Designing a minibinder against flavodoxin

The target is a flavodoxin from Pseudomonadota.

Target sequence: MENTVIVFYSRTGTTRQVAEQLAAQLGAEVHEVRDVRSRAGLAGDVRCVVDNLLQRHVAYAYDGRPLAAYDQVVLLTPIWIGRLAAPMRSFLADQGRVQGRLAVVCLMASRGAFNAIEEVARLSGKVPQPVLALLQRQVQTGEAREMLDGFVGQIAAAAQADGGARRAWLSPHEA

Starting minibinder sequence: DKIKDSPLFANYLNFAKEEPEYYKWLKKNAKKVDLSDKKEIEKLVLELAEKMRKDGKSETEVQIFGLIPESYLTSQ

Here is the predicted structure of the unmutated complex.
Amino acid sequence: MENTVIVFYSRTGTTRQVAEQLAAQLGAEVHEVRDVRSRAGLAGDVRCVVDNLLQRHVAYAYDGRPLAAYDQVVLLTPIWIGRLAAPMRSFLADQGRVQGRLAVVCLMASRGAFNAIEEVARLSGKVPQPVLALLQRQVQTGEAREMLDGFVGQIAAAAQADGGARRAWLSPHEA
Amino acid sequence: DKIKDSPLFANYLNFAKEEPEYYKWLKKNAKKVDLSDKKEIEKLVLELAEKMRKDGKSETEVQIFGLIPESYLTSQ
């Protein structure tokens, strides 16, 4: 039986909303990378900007299992200042090695998903596939629904291909 | 505008937003493509991948675009 985990970071709740919707569609475990210090308000805004401009390692809490324990990992993260949000980046730097398949959803106000995927690939040791970039307004207006459905379909197709490859190893005459 | 009616192509455009050269290339070449046909979109993206390699982009950068198409995963 394949096991799937969704791991997300959400500052204001939009990423959490998408993560919960995806978890229902995939039947996945869900774990949150959580802030230790509040990022609410103007002071929180400043701290988010500073942490990402300076590429700081920041404190976070995570109570899930190691990512290497799962056949499929799905990461959801906001983008701050054109880069991976500092709590998710810090989590991946500490314990982001992935053995199975890796898929990523980025939520952004305008841009930065391409850079964030390069960061995820470097920190996890896996080039993510599939990847999805959503604008916050697309989530808020409901435009993201068809894009999320397509993303789920890509994950399901990858699981089927991986299952076929596992069974093909029972016939090792092609090495 | 048919670009907005294709979720797959919208995803590519969202990734291309910080790469003005490829954003312009995708929008220009999308006019020649039936965006309701996933195979035509996939063919266009593979052309972009080859262009990126000729431009000297890293394999990771190329793979982000080349690994998005749904049919790449289902052709196994």
């Amino acid at each position: 039986m394949e096991n799937t985990v969704i791991v997300f970071y959400s500052r204001t709740g939009t990423t959490r909303q998408v993560a919960e919707q995806l978890a229902a569609q995939l039947g996945a475990e869900v774990h949150e990378v959580r802030d230790v210090r509040s990022r609410a308000g103007l002071a929180g805004d400043v701290r988010c900007v500073v942490d990402n401009l300076l590429q700081r390692h920041v404190a976070y809490a995570y109570d899930g299992r190691p990512l290497a324990a799962y056949d499929q990992v799905v990461l959801l993260t906001p983008i701050w200042i054109g880069r991976l949000a500092a709590p998710m980046r810090s989590f991946l730097a500490d314990q982001g090695r992935v053995q199975g398949r890796l898929a990523v959803v980025c939520l952004m106000a305008s841009r930065g998903a391409f850079n964030a995927i390069e960061e995820v690939a470097r920190l996890s040791g896996k080039v993510p596939q599939p990847v999805l970039a959503l604008l916050q307004r697309q989530v808020q207006t409901g435009e993201a629904r068809e894009m999320l459905d397509g993303f789920v379909g890509q994950i399901a197709a990858a699981a089927q291909a991986d299952g076929g490859a596992r069974r093909a190893w029972l016939s090792p005459h092609e090495a | 505008d048919k670009i907005k009616d294709s979720p797959l192509f919208a995803n590519y455009l969202n990734f291309a937003k910080e790469e003005p050269e490829y954003y312009k290339w995708l929008k220009k070449n999308a006019k020649k493509v039936d965006l309701s046909d996933k195979k035509e979109i996939e063919k266009l993206v593979l052309e972009l991948a080859e262009k990126m390699r000729k431009d000297g982009k890293s394999e990771t950068e190329v793979q982000i675009f080349g690994l998005i198409p749904e049919s790449y995963l289902t052709s196994q």

All the structures and outcomes that follow come from computer predictions, judged where the two proteins meet, and none is measured.

Our first candidate is I64Y, in the binder's fourth helix, where the isoleucine rests against target F114, I117 and E118. Predicted binding is essentially unchanged. The tyrosine keeps those neighbours and also reaches target V127, while binder I68 picks up target Q129. There seems to be room for a ring, but little reward for it, and the starting design remains the current lead.

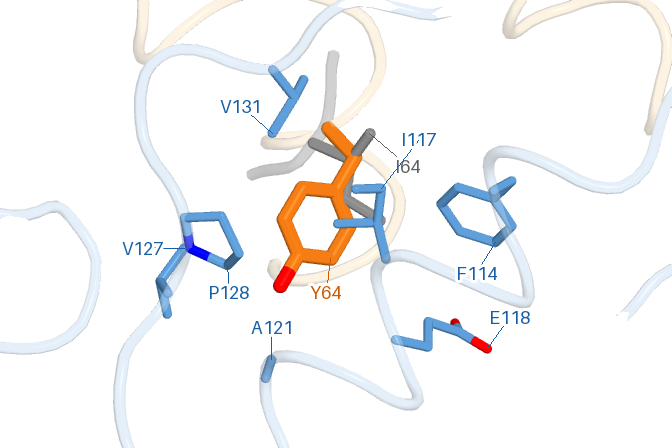
I64Y near target F114, I117, E118 and V127, with the old side chain in gray, the new one in orange and target residues in blue. Dashes in these pictures mark polar contacts in a single prediction; a bond that most other predictions lack is treated as absent in the text.

Next, I64K puts a lysine in place of the same isoleucine, beside target F114 and I117. Predicted binding is reduced, and the binder can no longer be placed reliably. Since isoleucine and tyrosine both serve here, the site probably favors a substantial nonpolar surface over a charged tip, even with target E118 nearby.

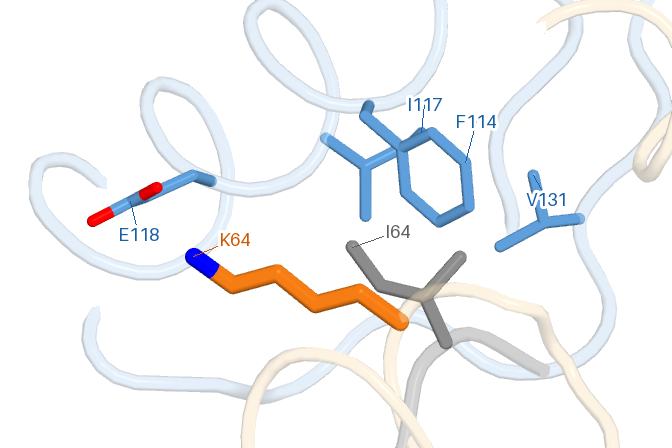
I64K with target F114, I117, E118 and V131.

P7A takes us to the first helix, where the proline lies against target E146 and M147. This replacement is predicted to be harmless. Alanine touches the same residues, which suggests that a small nonpolar side chain is enough. With nothing gained, the proline stays.

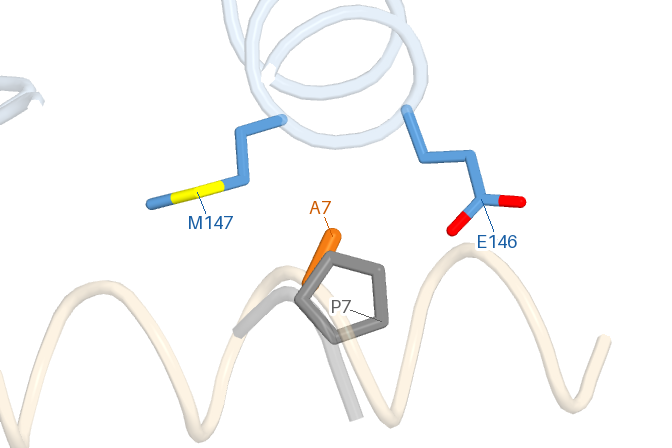
P7A beside target E146 and M147.

Now consider I68P, in the loop after the fourth helix, where the isoleucine only grazes target V131. Predicted binding is improved, and this candidate becomes the current lead. The binder shifts and engages the target's C-terminal tail: binder P68 and P69 meet target W169, binder L8 meets P172, and binder K38 meets H173. A close approach between two negative charges, binder E61 and target E118, also disappears. Proline restricts the backbone, so it may hold the loop in a shape that suits this arrangement.

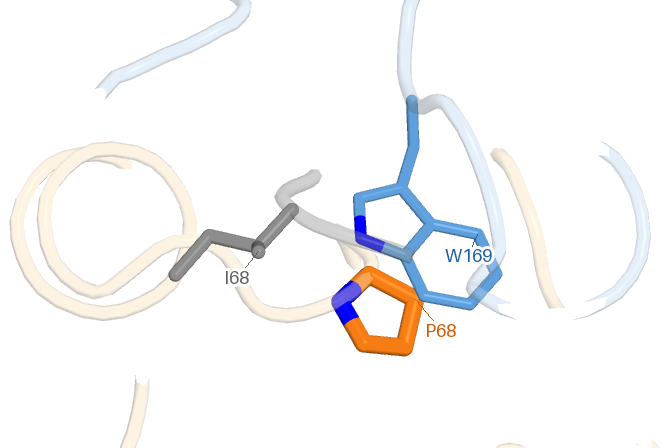
I68P and target W169, with the old binder laid onto the new pose.

With P68 carried forward, P7N replaces the proline that touches target E146 and M147. It is predicted to be harmful, and no dependable model of the complex emerges. Alanine is tolerated in the starting design, so losing the ring is unlikely to be the whole story. More plausibly, a polar amide is a poor partner for the methionine.

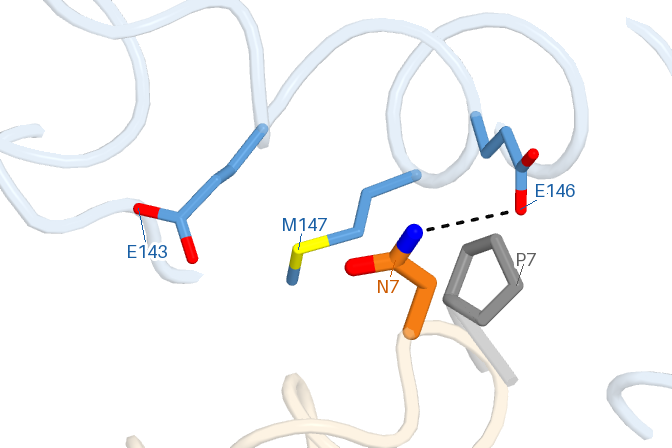
P7N with target E143, E146 and M147.

Further along the first helix comes N14Q. The asparagine sits against target M108, A133 and L135, and hydrogen bonds to the backbone of A133 and to Q138. Predicted binding is sharply reduced, leaving the binder's position uncertain. Glutamine offers the same amide one carbon farther out. Hydrogen bonds are sensitive to distance and angle, so that extra length probably carries the amide past its partners.

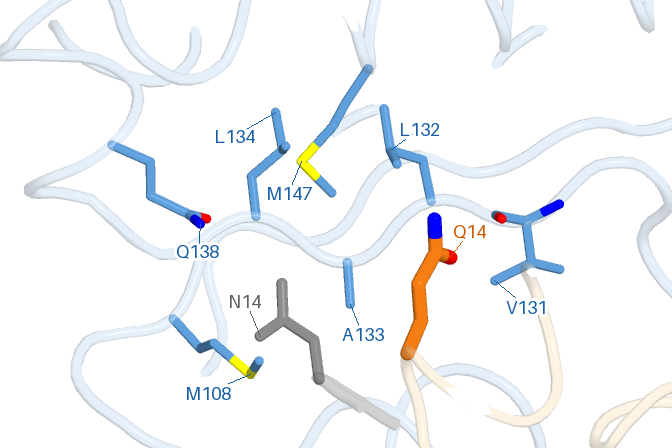
N14Q among target M108, A133 and Q138.

I41M is in the third helix, where the isoleucine just brushes target P172. This one is predicted to be helpful, and it joins P68 in the current lead. The methionine itself has no consistent contact with the target. Elsewhere, binder E42 gains target L170, binder K38 leaves H173, and binder E18 loses a hydrogen bond to the backbone of target F114. These contacts do not readily explain the gain.

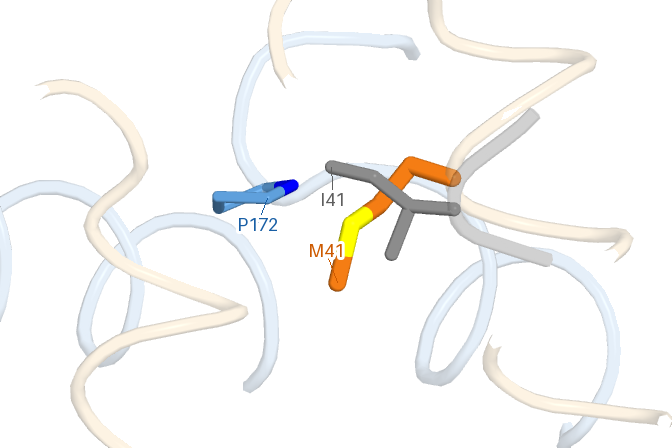
I41M and target P172.

Back in the fourth helix, E61R reverses the charge of a glutamate that leans on target F114. Predicted binding is greatly reduced. Yet the arginine keeps F114 and forms a salt bridge with target E118. The binder shifts, bringing its E19, S58 and T60 to target F114, E118 and I117, respectively. In exchange, binder K17 loses target L135, binder E42 loses L170, and binder E18 loses its hydrogen bond to N115. Those losses may outweigh an attractive local charge pair.

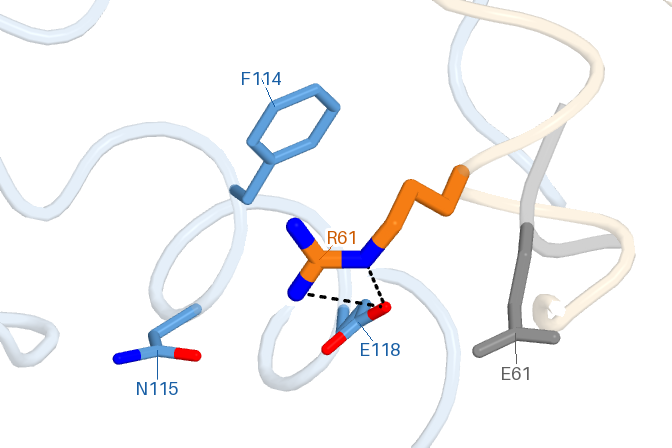
E61R with target F114, N115 and E118.

The next candidate is K38H/P68Y. In the current lead, K38 in the third helix forms a salt bridge with target E174, and P68 in the loop rests on target W169. Together the replacements are predicted to be very harmful, and the complex has no trustworthy arrangement. Histidine is mostly neutral and could forfeit the charge pair, while tyrosine adds bulk and frees the backbone. We cannot divide the blame between them.

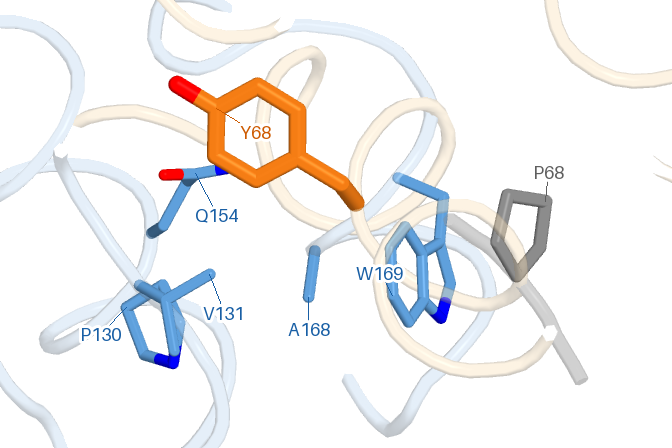
P68Y near target P130, V131, Q154 and W169, with the variant laid onto the earlier design's pose.

We return to P7N, now with M41 present and the proline still against target E146 and M147. Predicted binding is strongly reduced. Again the binder has no reliable placement, which fits the idea that this spot prefers a compact nonpolar residue.

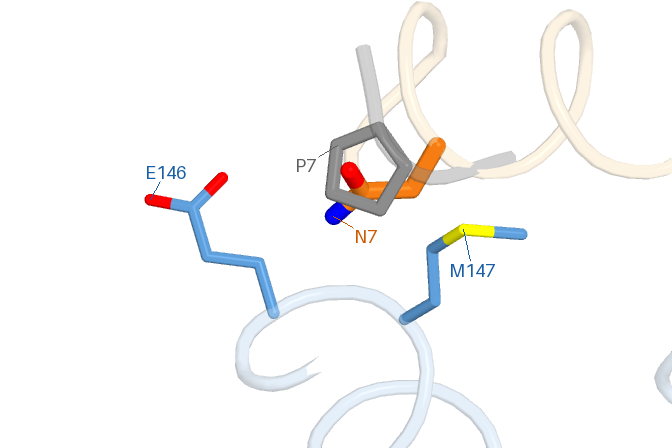
P7N beside target E146 and M147.

One helical turn along, N11L replaces an asparagine that touches target L132 and hydrogen bonds to the backbone of V131 and A133. The result is a large reduction in predicted binding, with no clear bound structure. An amide can both donate and accept hydrogen bonds, making it a natural partner for the exposed edge of a strand. Leucine is similar in size but can do neither, and likely leaves that backbone unsatisfied.

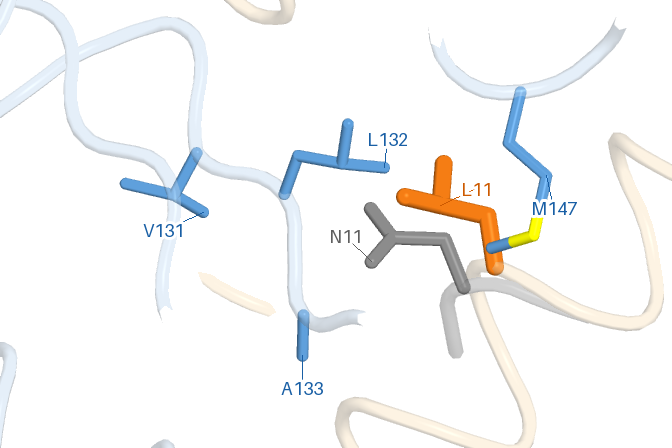
N11L near target V131, L132 and A133, with the variant laid onto the earlier design's pose.

P69E changes the loop proline that shares target W169 with binder P68. It is predicted to be highly harmful, and where the binder sits becomes unclear. Proline rings often stack well on tryptophan, and a flexible, charged glutamate probably gives up both that fit and the loop's stiffness.

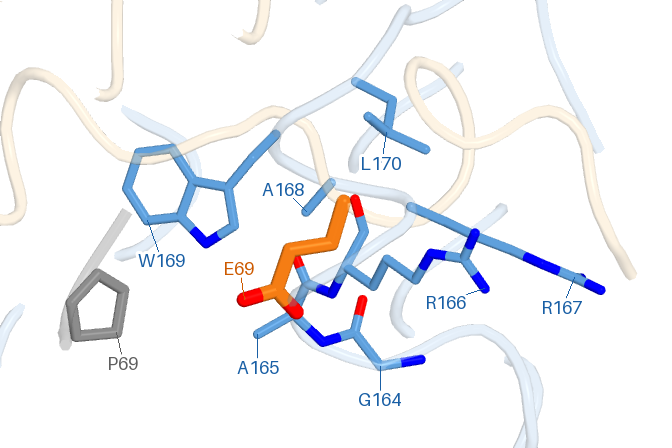
P69E near target R166, R167 and W169, with the variant laid onto the earlier design's pose.

K38E alters only the lysine that pairs with target E174. Here predicted binding is steeply reduced. There is no dependable structure to inspect, but the likely reason is that an attraction has become a repulsion between two acids. The current lead is still I41M/I68P.

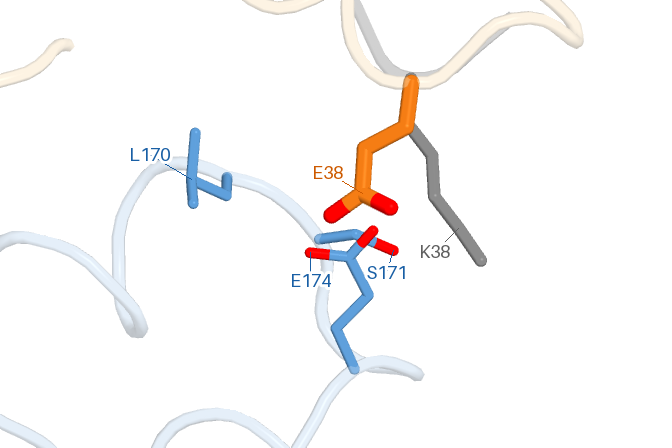
K38E near target L170, S171 and E174, with the variant laid onto the earlier design's pose.

Now take F15I, in the first helix. The phenylalanine spreads across target A113, F114, I117, V131, L132 and A133. Predicted binding is improved, and I15 goes into the current lead. The isoleucine touches only F114, but binder E18 gains hydrogen bonds to the backbone of target A113 and F114. Perhaps the smaller side chain lets the neighbouring loop settle more closely. A residue with many contacts is not necessarily the best fit.

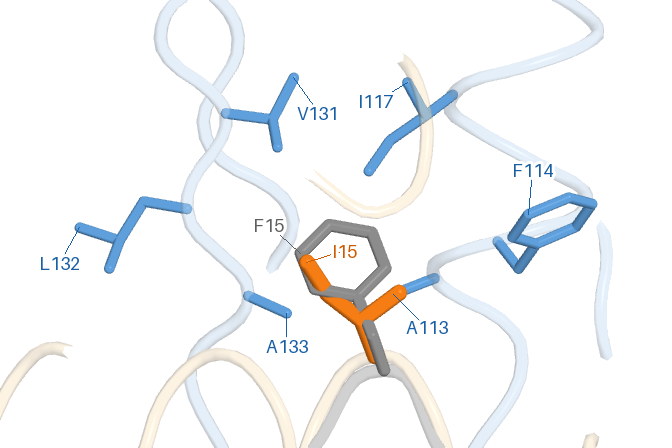
F15I among target A113, F114, I117, V131, L132 and A133.

On this background we see E61R again, with the glutamate still touching target F114. The replacement is predicted to be harmful and is not kept. The arginine makes its salt bridge to target E118, and the binder shifts. Binder E18 gains target R111, binder E19 gains F114, and the backbone of binder Q63 hydrogen bonds to Q129. However, binder V45 and Y72 come away from target W169. The new pairing seems to carry a cost in overall fit.

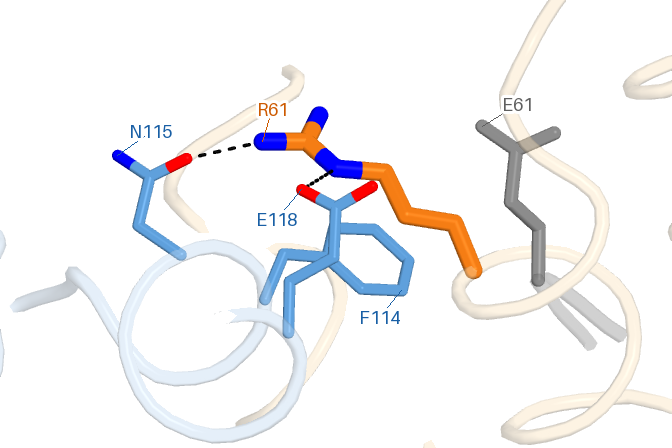
E61R beside target F114, N115 and E118.

E61R/F65L changes two residues a turn apart in the fourth helix, both of which lie against target F114. Predicted binding is improved, and the pair is carried forward. R61 forms the salt bridge with target E118, and both new side chains touch F114. As the binder shifts, its E18 gains contact with target R111 and N115, and its E19 with F114, while its V45, P68 and Y72 leave target W169. Losing W169 therefore cannot by itself explain the previous outcome. The two candidates differ only by F65L, so leucine is helpful when arginine is present, possibly by easing crowding around F114. We have no candidate with F65L alone.

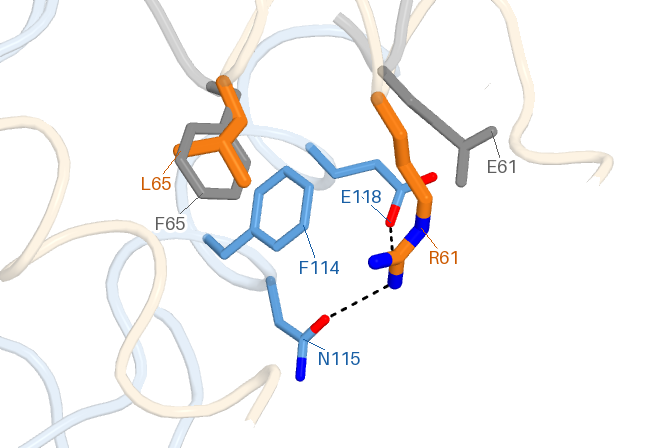
E61R/F65L with target F114, N115 and E118.

That makes F15I/I41M/E61R/F65L/I68P the best design of the series. Its predicted binding is greatly improved over the start, and its interface is modelled with confidence.

Final sequence: DKIKDSPLFANYLNIAKEEPEYYKWLKKNAKKVDLSDKKEMEKLVLELAEKMRKDGKSETRVQILGLPPESYLTSQ

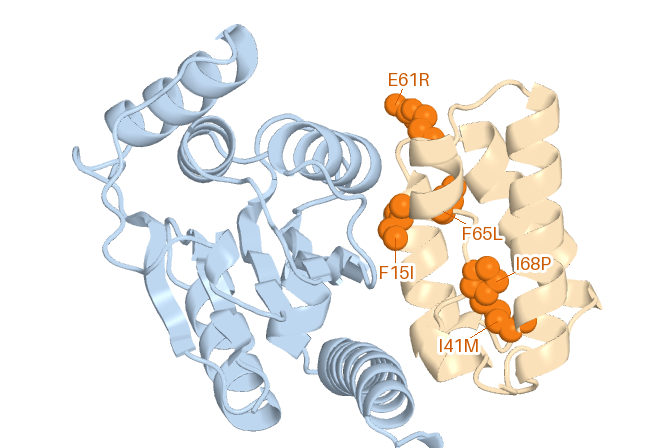
The whole final complex, with the target in pale blue, the binder in pale orange and side chains that differ from the start as orange spheres.

So what does this target want from a binder? Along the first helix, the predictions favor asparagines at 11 and 14, hydrogen bonding to the target strand around V131 and A133, and a small nonpolar residue at 7, against target M147. Just beyond that helix, binder E18 bonds to the target backbone from G112 to N115. Around target F114, they favor isoleucine over phenylalanine at binder position 15, isoleucine or tyrosine at 64, and leucine at 65 together with an arginine at 61 that reaches target E118.

They also favor methionine at binder position 41, proline at 68 and 69, and lysine at 38, although these preferences come from earlier leads, and the target's tail is not part of the final modelled interface. What they advise against is asparagine at 7, leucine at 11, a longer amide at 14, lysine at 64, glutamate at 38 or 69, and arginine at 61 while phenylalanine remains at 65.